Strand pairing and side-chain fit in a minibinder against a DUF35 protein

A phenylalanine near the end of a β-strand is the landmark of this site on a DUF35 domain-containing protein from Pseudomonadota. The strand offers backbone hydrogen bonds to a partner, and the adjoining sheet offers a largely nonpolar face.

The target sequence is: MSSVQTEIPLDPNSRPHWEAATRGVLLVQRCTDCGTHRFPAAWQCAHCHGRNAEWVALSGLGRIESFCTFHKAYWPSVRDQLPYTVVQVMLDEGVRYMSSMAGNPGPQMQIGLRVRAWFDPVSPTLTLIRFAPADAPAPRS

The starting binder, of 70 residues, is: EYVVEEINLNLRGSYEEIKEFIEFVIIIAAPGGDDGDDEARKLFRLIMRELRKNRGKKTLRIKIKTDASF

This is the structural model for those sequences.
């Protein structure tokens, strides 16, 4: 059924990102004036204020900067997903991405944990990009 | 009575970067409904109070606990 993350409104300007996710690709904007990567899509680069961008595929590798683990269901929608870990990942290409861990990351969960993107088809039309420890077996979806 | 750990936060970044992550956590954790909005507001205020008390630290660990009762 729906997960907590499926309740977040999708930004229509980031449509290429969400379409690529269904193909297992982490696609973000890159400013063609200064090279800065960004997500979600924006009209202007926050770094150099340039207005030209291209969509590029990222590696999906990164490190945890911040996380929040829920051990109790505050809402009925999370009851079957505990422990649920929300993350902020610094991707290797220098862009932050906010999502969740795919499954229970276990005792290795810590700031700085090496992670990789894991594509989770949560509905016929939506694939979320979650994360798993880079050295762990892939979680099943 | 006993205390059950509900939420663990491990935060790194500037105040604004952490605030942005907390806002995302609240959006995910409280999708829709008036009841969800009240709990989300309480959680946000609690977390932000701890963040302000620890201004200047680059990393912060917050644990939120509640009594479990039947």
């Amino acid at each position: 059924m729906s997960s907590v993350q499926t309740e977040i409104p999708l930004d229509p300007n980031s449509r290429p990102h969400w379409e690529a996710a269904t193909r297992g690709v982490l696609l973000v904007q890159r400013c063609t004036d200064c090279g800065t990567h960004r997500f979600p899509a924006a009209w202007q680069c926050a770094h150099c204020h340039g207005r030209n961008a291209e969509w590029v595929a990222l590696s999906g590798l990164g490190r945890i900067e911040s996380f929040c683990t829920f051990h109790k269901a505050y809402w009925p929608s999370v009851r079957d997903q505990l422990p649920y870990t929300v993350v902020q990942v610094m991707l290797d290409e220098g862009v932050r991405y906010m999502s969740s861990m795919a499954g229970n990351p276990g005792p290795q969960m810590q700031i700085g944990l090496r992670v990789r993107a894991w594509f989770d088809p949560v509905s016929p039309t939506l694939t979320l990009i979650r994360f798993a420890p880079a050295d762990a077996p892939a979680p099943r979806s | 009575e006993y205390v059950v750990e509900e939420i663990n936060l491990n935060l790194r970044g500037s105040y604004e970067e952490i605030k942005e992550f907390i806002e995302f956590v609240i959006i995910i954790a409280a999708p829709g409904g008036d009841d969800g909005d009240d709990e989300a507001r309480k959680l946000f205020r609690l977390i932000m109070r701890e963040l302000r008390k620890n201004r200047g630290k680059k990393t912060l660990r917050i644990k939120i606990k509640t009594d479990a009762s039947f």

All structures and binding outcomes described here are computational estimates, and none has been measured.

At the start, the binder's first strand runs alongside the target's, with binder E6, N8 and N10 making backbone hydrogen bonds to target H71, T69 and F67, respectively. This alignment is the starting register. The binder's first helix covers the sheet, where its F21 and F24 meet target V86 and M98. Each mutant is made from, and compared with, the best design so far, called the parent. Replacements always refer to the binder.

Against the parent, E to F at position 5 is predicted to give a better binder. The glutamate, on the first strand, only grazes target H71, whereas the phenylalanine lies against target C68, F70 and Y74. The strand slides by two residues, so that binder V4, E6 and N8 now pair with target H71, T69 and F67. Burial of the ring probably outweighs the loss of a salt bridge between binder E6 and target K72. This mutant becomes the parent.

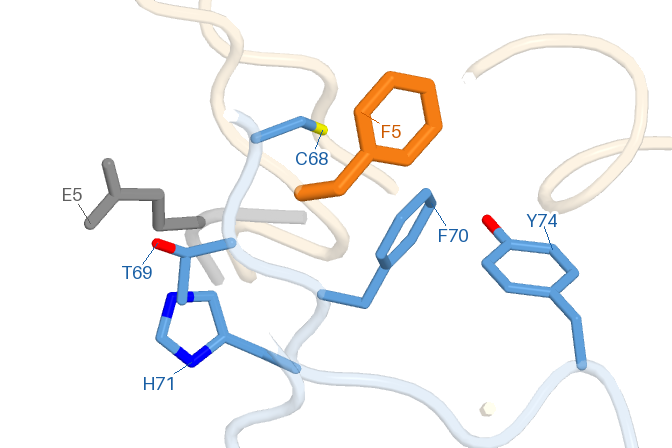
E to F at position 5 near target C68, F70 and Y74, with the old side chain gray, the new one orange and target residues blue. Throughout, dashed lines are the polar contacts of just the one model drawn; the text counts only contacts that most of the models share.

Consider V to E at position 3 with N to Q at position 10, which together tend to worsen predicted binding. Position 3 loses its faint contact with target H71, and position 10 trades backbone pairing with target E65 for F67. The strand returns to its starting register, taking binder F5 off target C68. Neither replacement can be blamed separately.

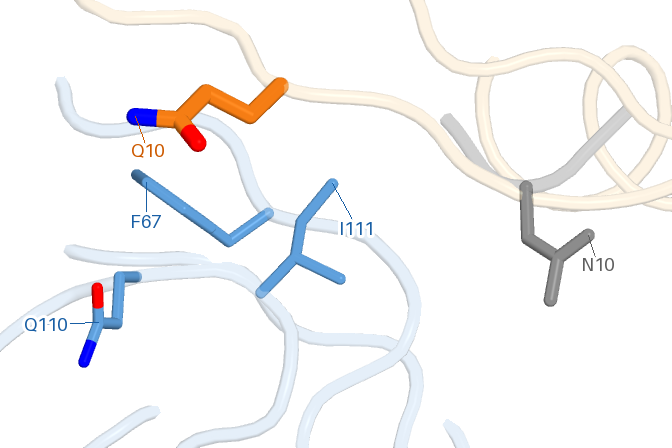
N to Q at position 10, with target F67, Q110 and I111.

The complex bearing F to Y at position 5 is likely looser than the parent's. Of the phenylalanine's three target partners, tyrosine keeps only Y74, and the strand slips back. Its hydroxyl may be hard to accommodate beside target C68 and F70.

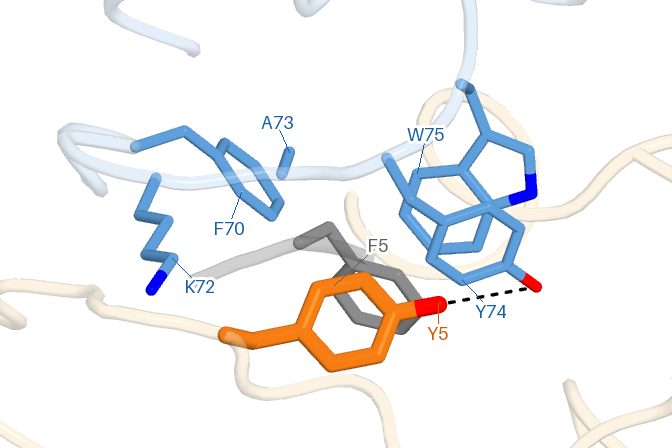
F to Y at position 5, with target F70, K72 and Y74.

The predicted outcome of N to D at position 8 with I to M at position 28 is a less stable complex. Position 8 leaves target F67 and I111 to pair with T69. On the helix, isoleucine touches target V4, F70, W75 and V86, while methionine keeps only V86 and adds Y84. Either loss could matter.

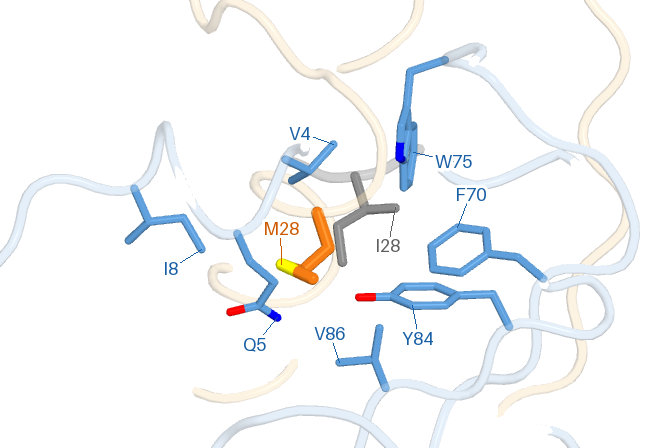
I to M at position 28, with target F70, W75, Y84 and V86.

E to L at position 6 is likely a major setback. The glutamate's backbone pairs with target T69, but the leucine's bonds to Y74 in the following loop, and binder F5 leaves target C68. The displaced strand may explain the loss, though the contacts do not show why this side chain moves it.

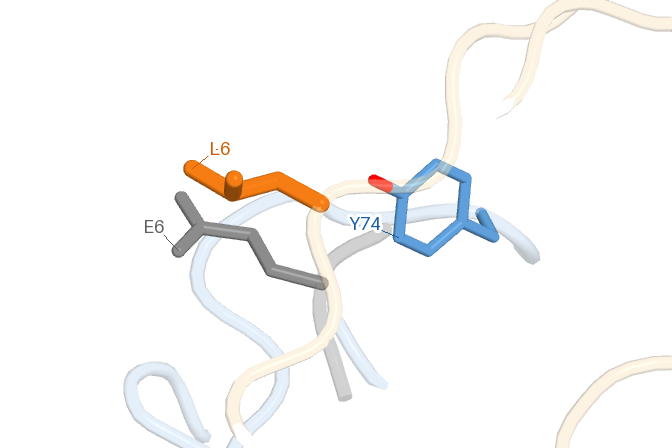
E to L at position 6, with target Y74.

Against the parent, L to E at position 9 is predicted to give a much poorer binder. Leucine only brushes target E65, S66 and I111, and glutamate finds no lasting partner. The strand slides further from its starting register, pairing binder Y2 with target H71 and taking binder F5 off target F70. A charge may be unwelcome at this end of the strand.

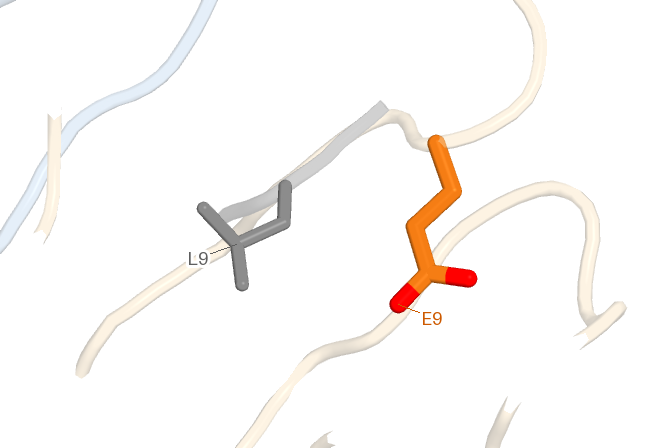
L to E at position 9, with no target residue near enough to draw.

Consider F to N at position 5, which tends to weaken modelled binding. The small polar amide merely skims the target loop from H71 to Y74, giving up the ring's hold on C68 and F70, and the starting register returns. Together with the tyrosine result, this suggests a need for a large, wholly nonpolar side chain.

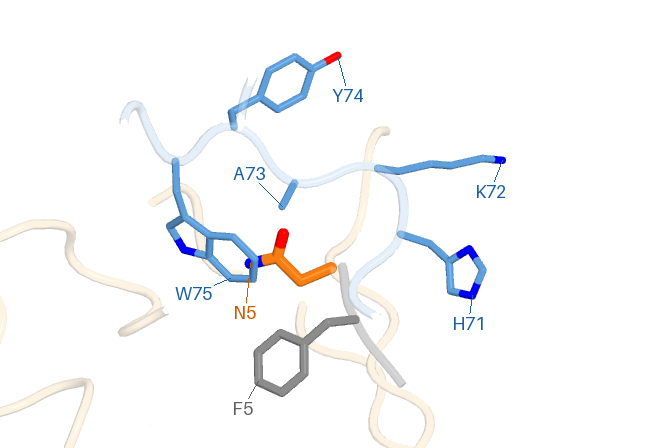
F to N at position 5, with target H71, K72 and Y74.

With E to R at position 6, the complex is likely looser than the parent's. The arginine pairs with target H71 instead of T69, and binder F5 again leaves target C68. Since neutral leucine also displaces the strand, charge reversal is unlikely to be the whole explanation.

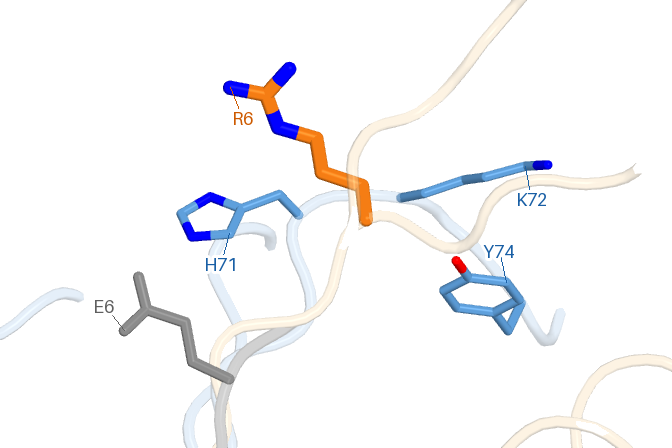
E to R at position 6, with target H71, K72 and Y74.

The expected outcome of E to R at position 20 is a complex of about the same stability. This helix position goes from resting against target M98 to scarcely reaching it, and binder E17 loses its salt bridge to target R96. Neither contact appears decisive, and the parent is retained.

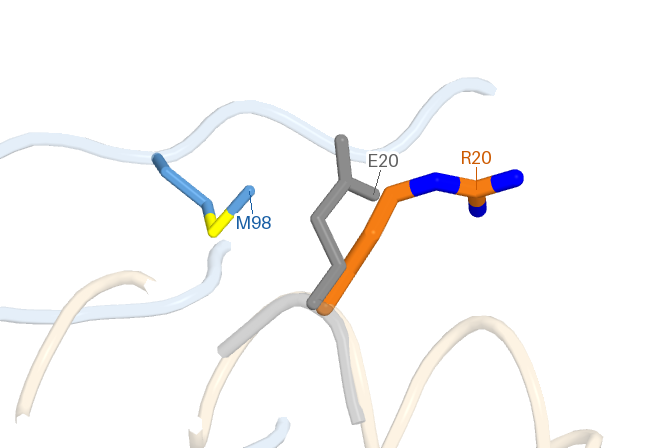
E to R at position 20, with target M98.

E to D at position 6 with I to V at position 28 is likely a setback. The aspartate pairs with target F67 in place of T69, as the strand slides to put binder Y2 opposite target H71. Valine keeps none of the isoleucine's hold on target V4, F70, W75 and V86. Each replacement removes just one carbon, but their effects cannot be separated.

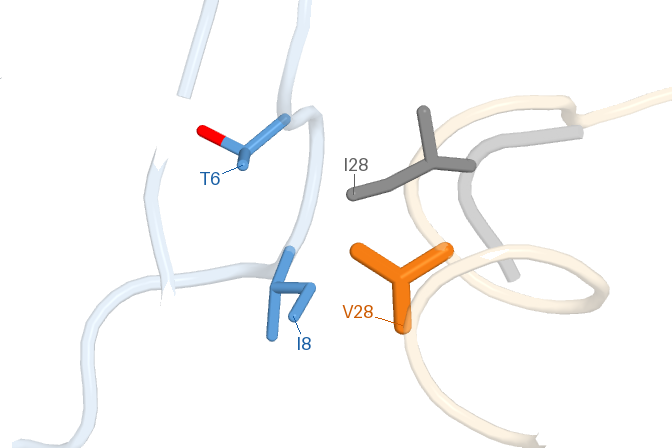
I to V at position 28, with target T6 and I8.

Against the parent, I to V at position 7 is predicted to give a far poorer binder. Isoleucine contacts target C68, and valine touches both C68 and F70. That apparent gain comes with a return to the starting register, in which binder F5 loses both residues. The extra carbon of isoleucine may help hold the strand where the ring fits.

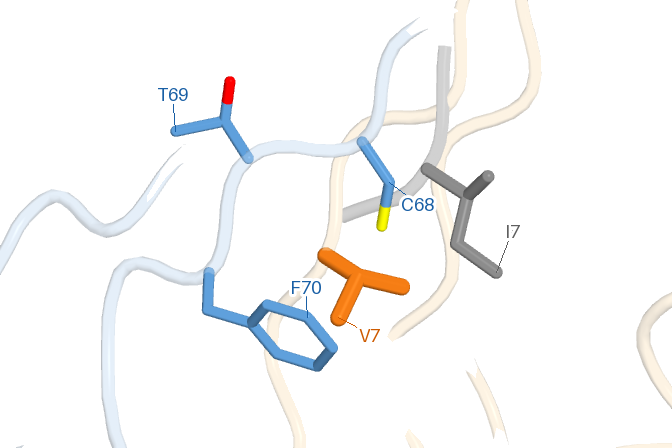
I to V at position 7, with target C68, T69 and F70.

Consider E to N at position 6, which tends to worsen predicted binding sharply. The asparagine exchanges target T69 for backbone bonds to H71 and Y74, while binder F5 comes away from target C68 and F70. New hydrogen bonds seem a poor return for unseating the ring.

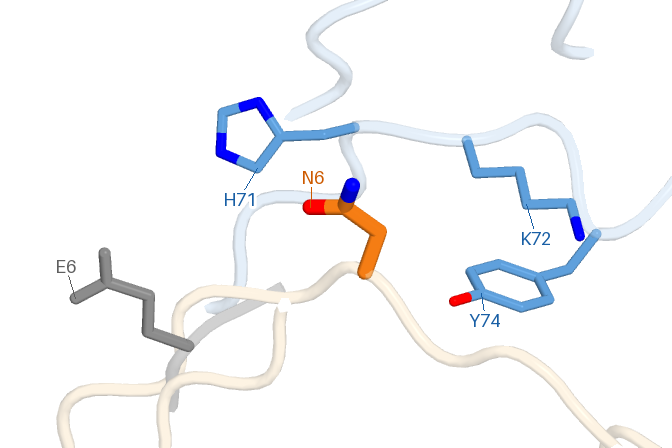
E to N at position 6, with target H71, K72 and Y74.

The complex bearing I to A at position 27 and T to E at position 59 is likely much looser than the parent's. The helix loses a light touch on target W75, and the second strand loses its contact with target I111. The first strand also slips back, although neither replacement lies on it. These small direct losses do not readily explain so large an effect.

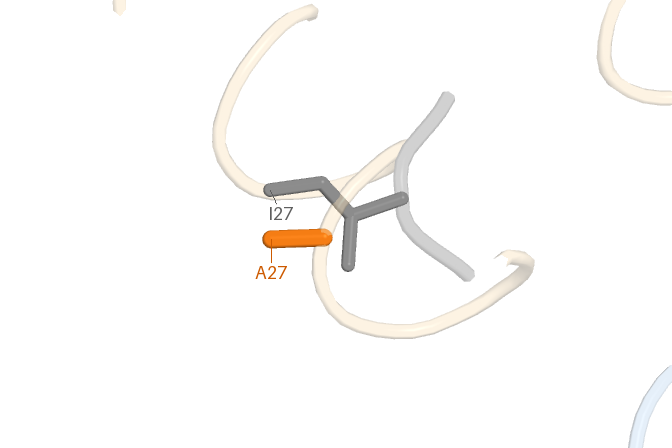
I to A at position 27, with no target residue near enough to draw.

The predicted outcome of L to K at position 9 is a strongly destabilized complex. Where leucine makes only glancing contacts, lysine hydrogen bonds to target S66 and Q88, and the register holds. However, binder E17 loses its backbone bond to Q88, and the binder's terminal F70 leaves target K72. As both charges fare badly at position 9, a plausible cause is the cost of shielding a charge from water, or of losing leucine's packing within the binder.

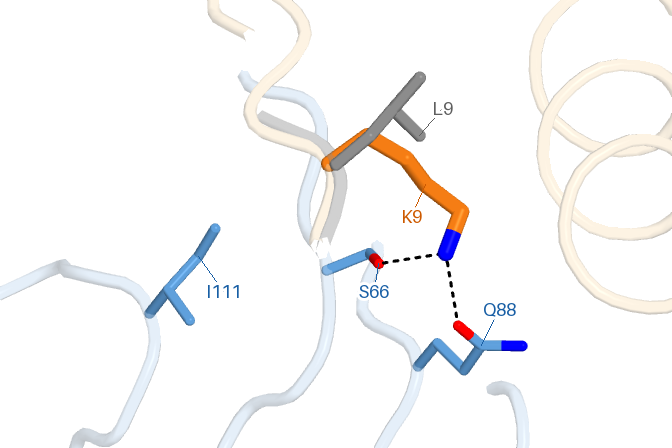
L to K at position 9, with target S66, Q88 and I111.

E to A at position 6 with V to K at position 25 is likely a severe setback. The binder docks differently, with the alanine pairing with target F67 instead of T69. Helix position 25 leaves target C68 and F70 for V86 and M98. Lysine seems ill suited to this nonpolar face, but it is not tested alone.

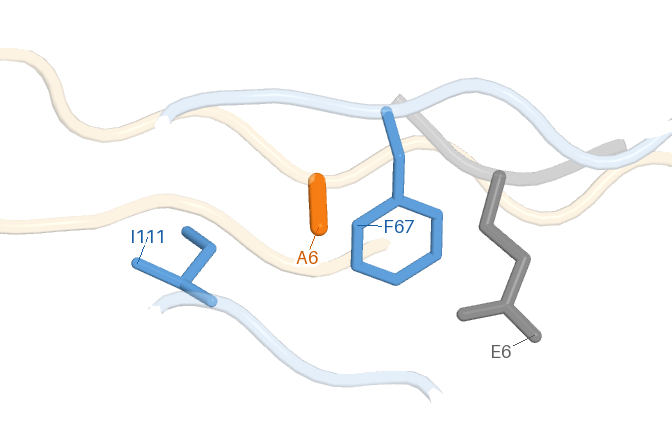
E to A at position 6, with target F67 and I111.

Against the parent, V to N at position 4 with N to I at position 8 is predicted to give a poorer binder. Position 4 loses its backbone bonds to target H71 and K72, and position 8 gives up pairing with F67 for fleeting contacts. Binder N10 takes over at F67. Both replaced residues help pair the strands, so either could be responsible.

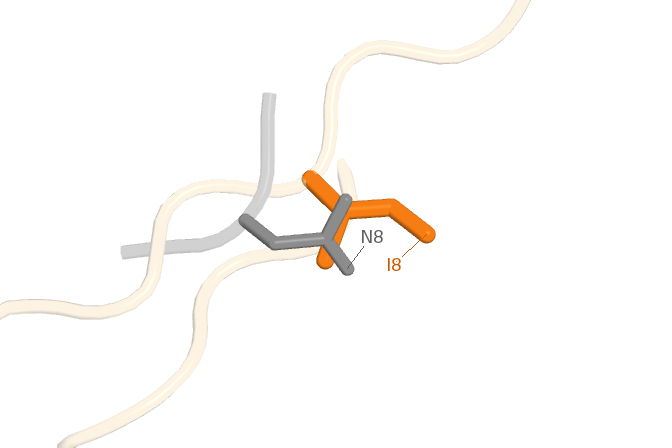
N to I at position 8, with no target residue near enough to draw.

Consider P to R at position 31 with T to R at position 59, which together tend to improve predicted binding. At the end of the first helix, the proline touches target W75. Arginine keeps that contact, reaches target E7 and hydrogen bonds to the backbone of target V4. R59 rests against target I111, as the threonine does. Elsewhere, binder A29 meets target F70, and binder E39 gains a salt bridge to target K72 and contact with Y74. A long cation plausibly suits the aromatic W75 and acidic E7, but the credit belongs to the pair. This mutant becomes the parent.

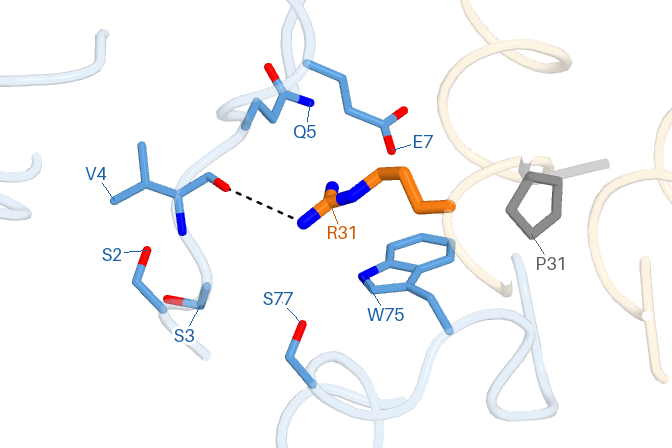
P to R at position 31, with target V4, E7 and W75.

The complex bearing V to M at position 3 and E to P at position 6 is likely looser than the new parent's. Methionine loses the valine's slight contact with target H71. Proline sits at target H71, K72 and Y74 instead of T69, and binder F5 leaves target C68. Proline lacks the amide hydrogen used in strand pairing, which may contribute, although its effect is not isolated.

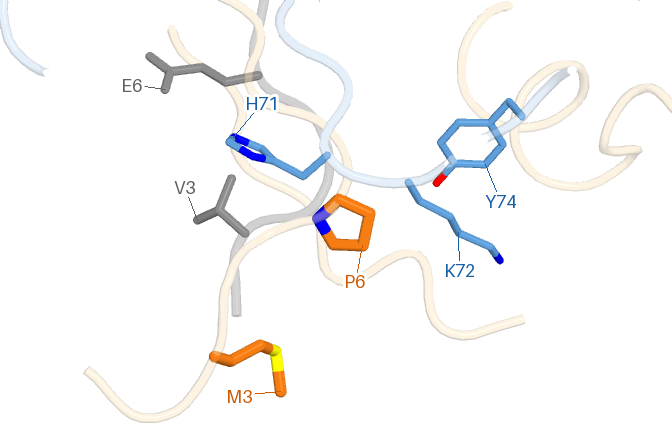
V to M at position 3 and E to P at position 6, with target H71, K72 and Y74.

The best design overall carries E to F at position 5, P to R at position 31 and T to R at position 59. It is predicted to bind far better than the starting binder, with a confidently modelled interface.

Its sequence is: EYVVFEINLNLRGSYEEIKEFIEFVIIIAARGGDDGDDEARKLFRLIMRELRKNRGKKRLRIKIKTDASF

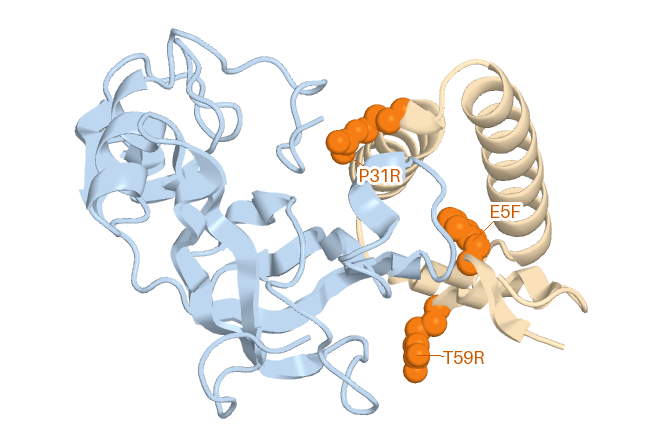
The whole final complex, with the target pale blue, the binder pale orange and the side chains that differ from the start as orange spheres.

The predictions favor a binder whose V4, E6 and N8 pair with target H71, T69 and F67, placing a phenylalanine at position 5 against target C68, F70 and Y74. They also favor isoleucine at 7, leucine at 9 and glutamate at 6, although the contacts leave that last preference unexplained. On the helix, the favored design covers the target's sheet with nonpolar F21, F24, V25 and I28, of which the two rings are never varied. Around them, binder R31 meets target E7 and W75, binder R59 meets target I111, and binder E17 and E39 form salt bridges with target R96 and K72. Position 20 tolerates either glutamate or arginine.

The predictions disfavor polar groups at position 5, a shorter side chain at 7 and a charge of either sign at 9. Most mutants with poorer predicted binding shift the first strand, so a new contact is best judged by whether the register and the seating of F5 survive it.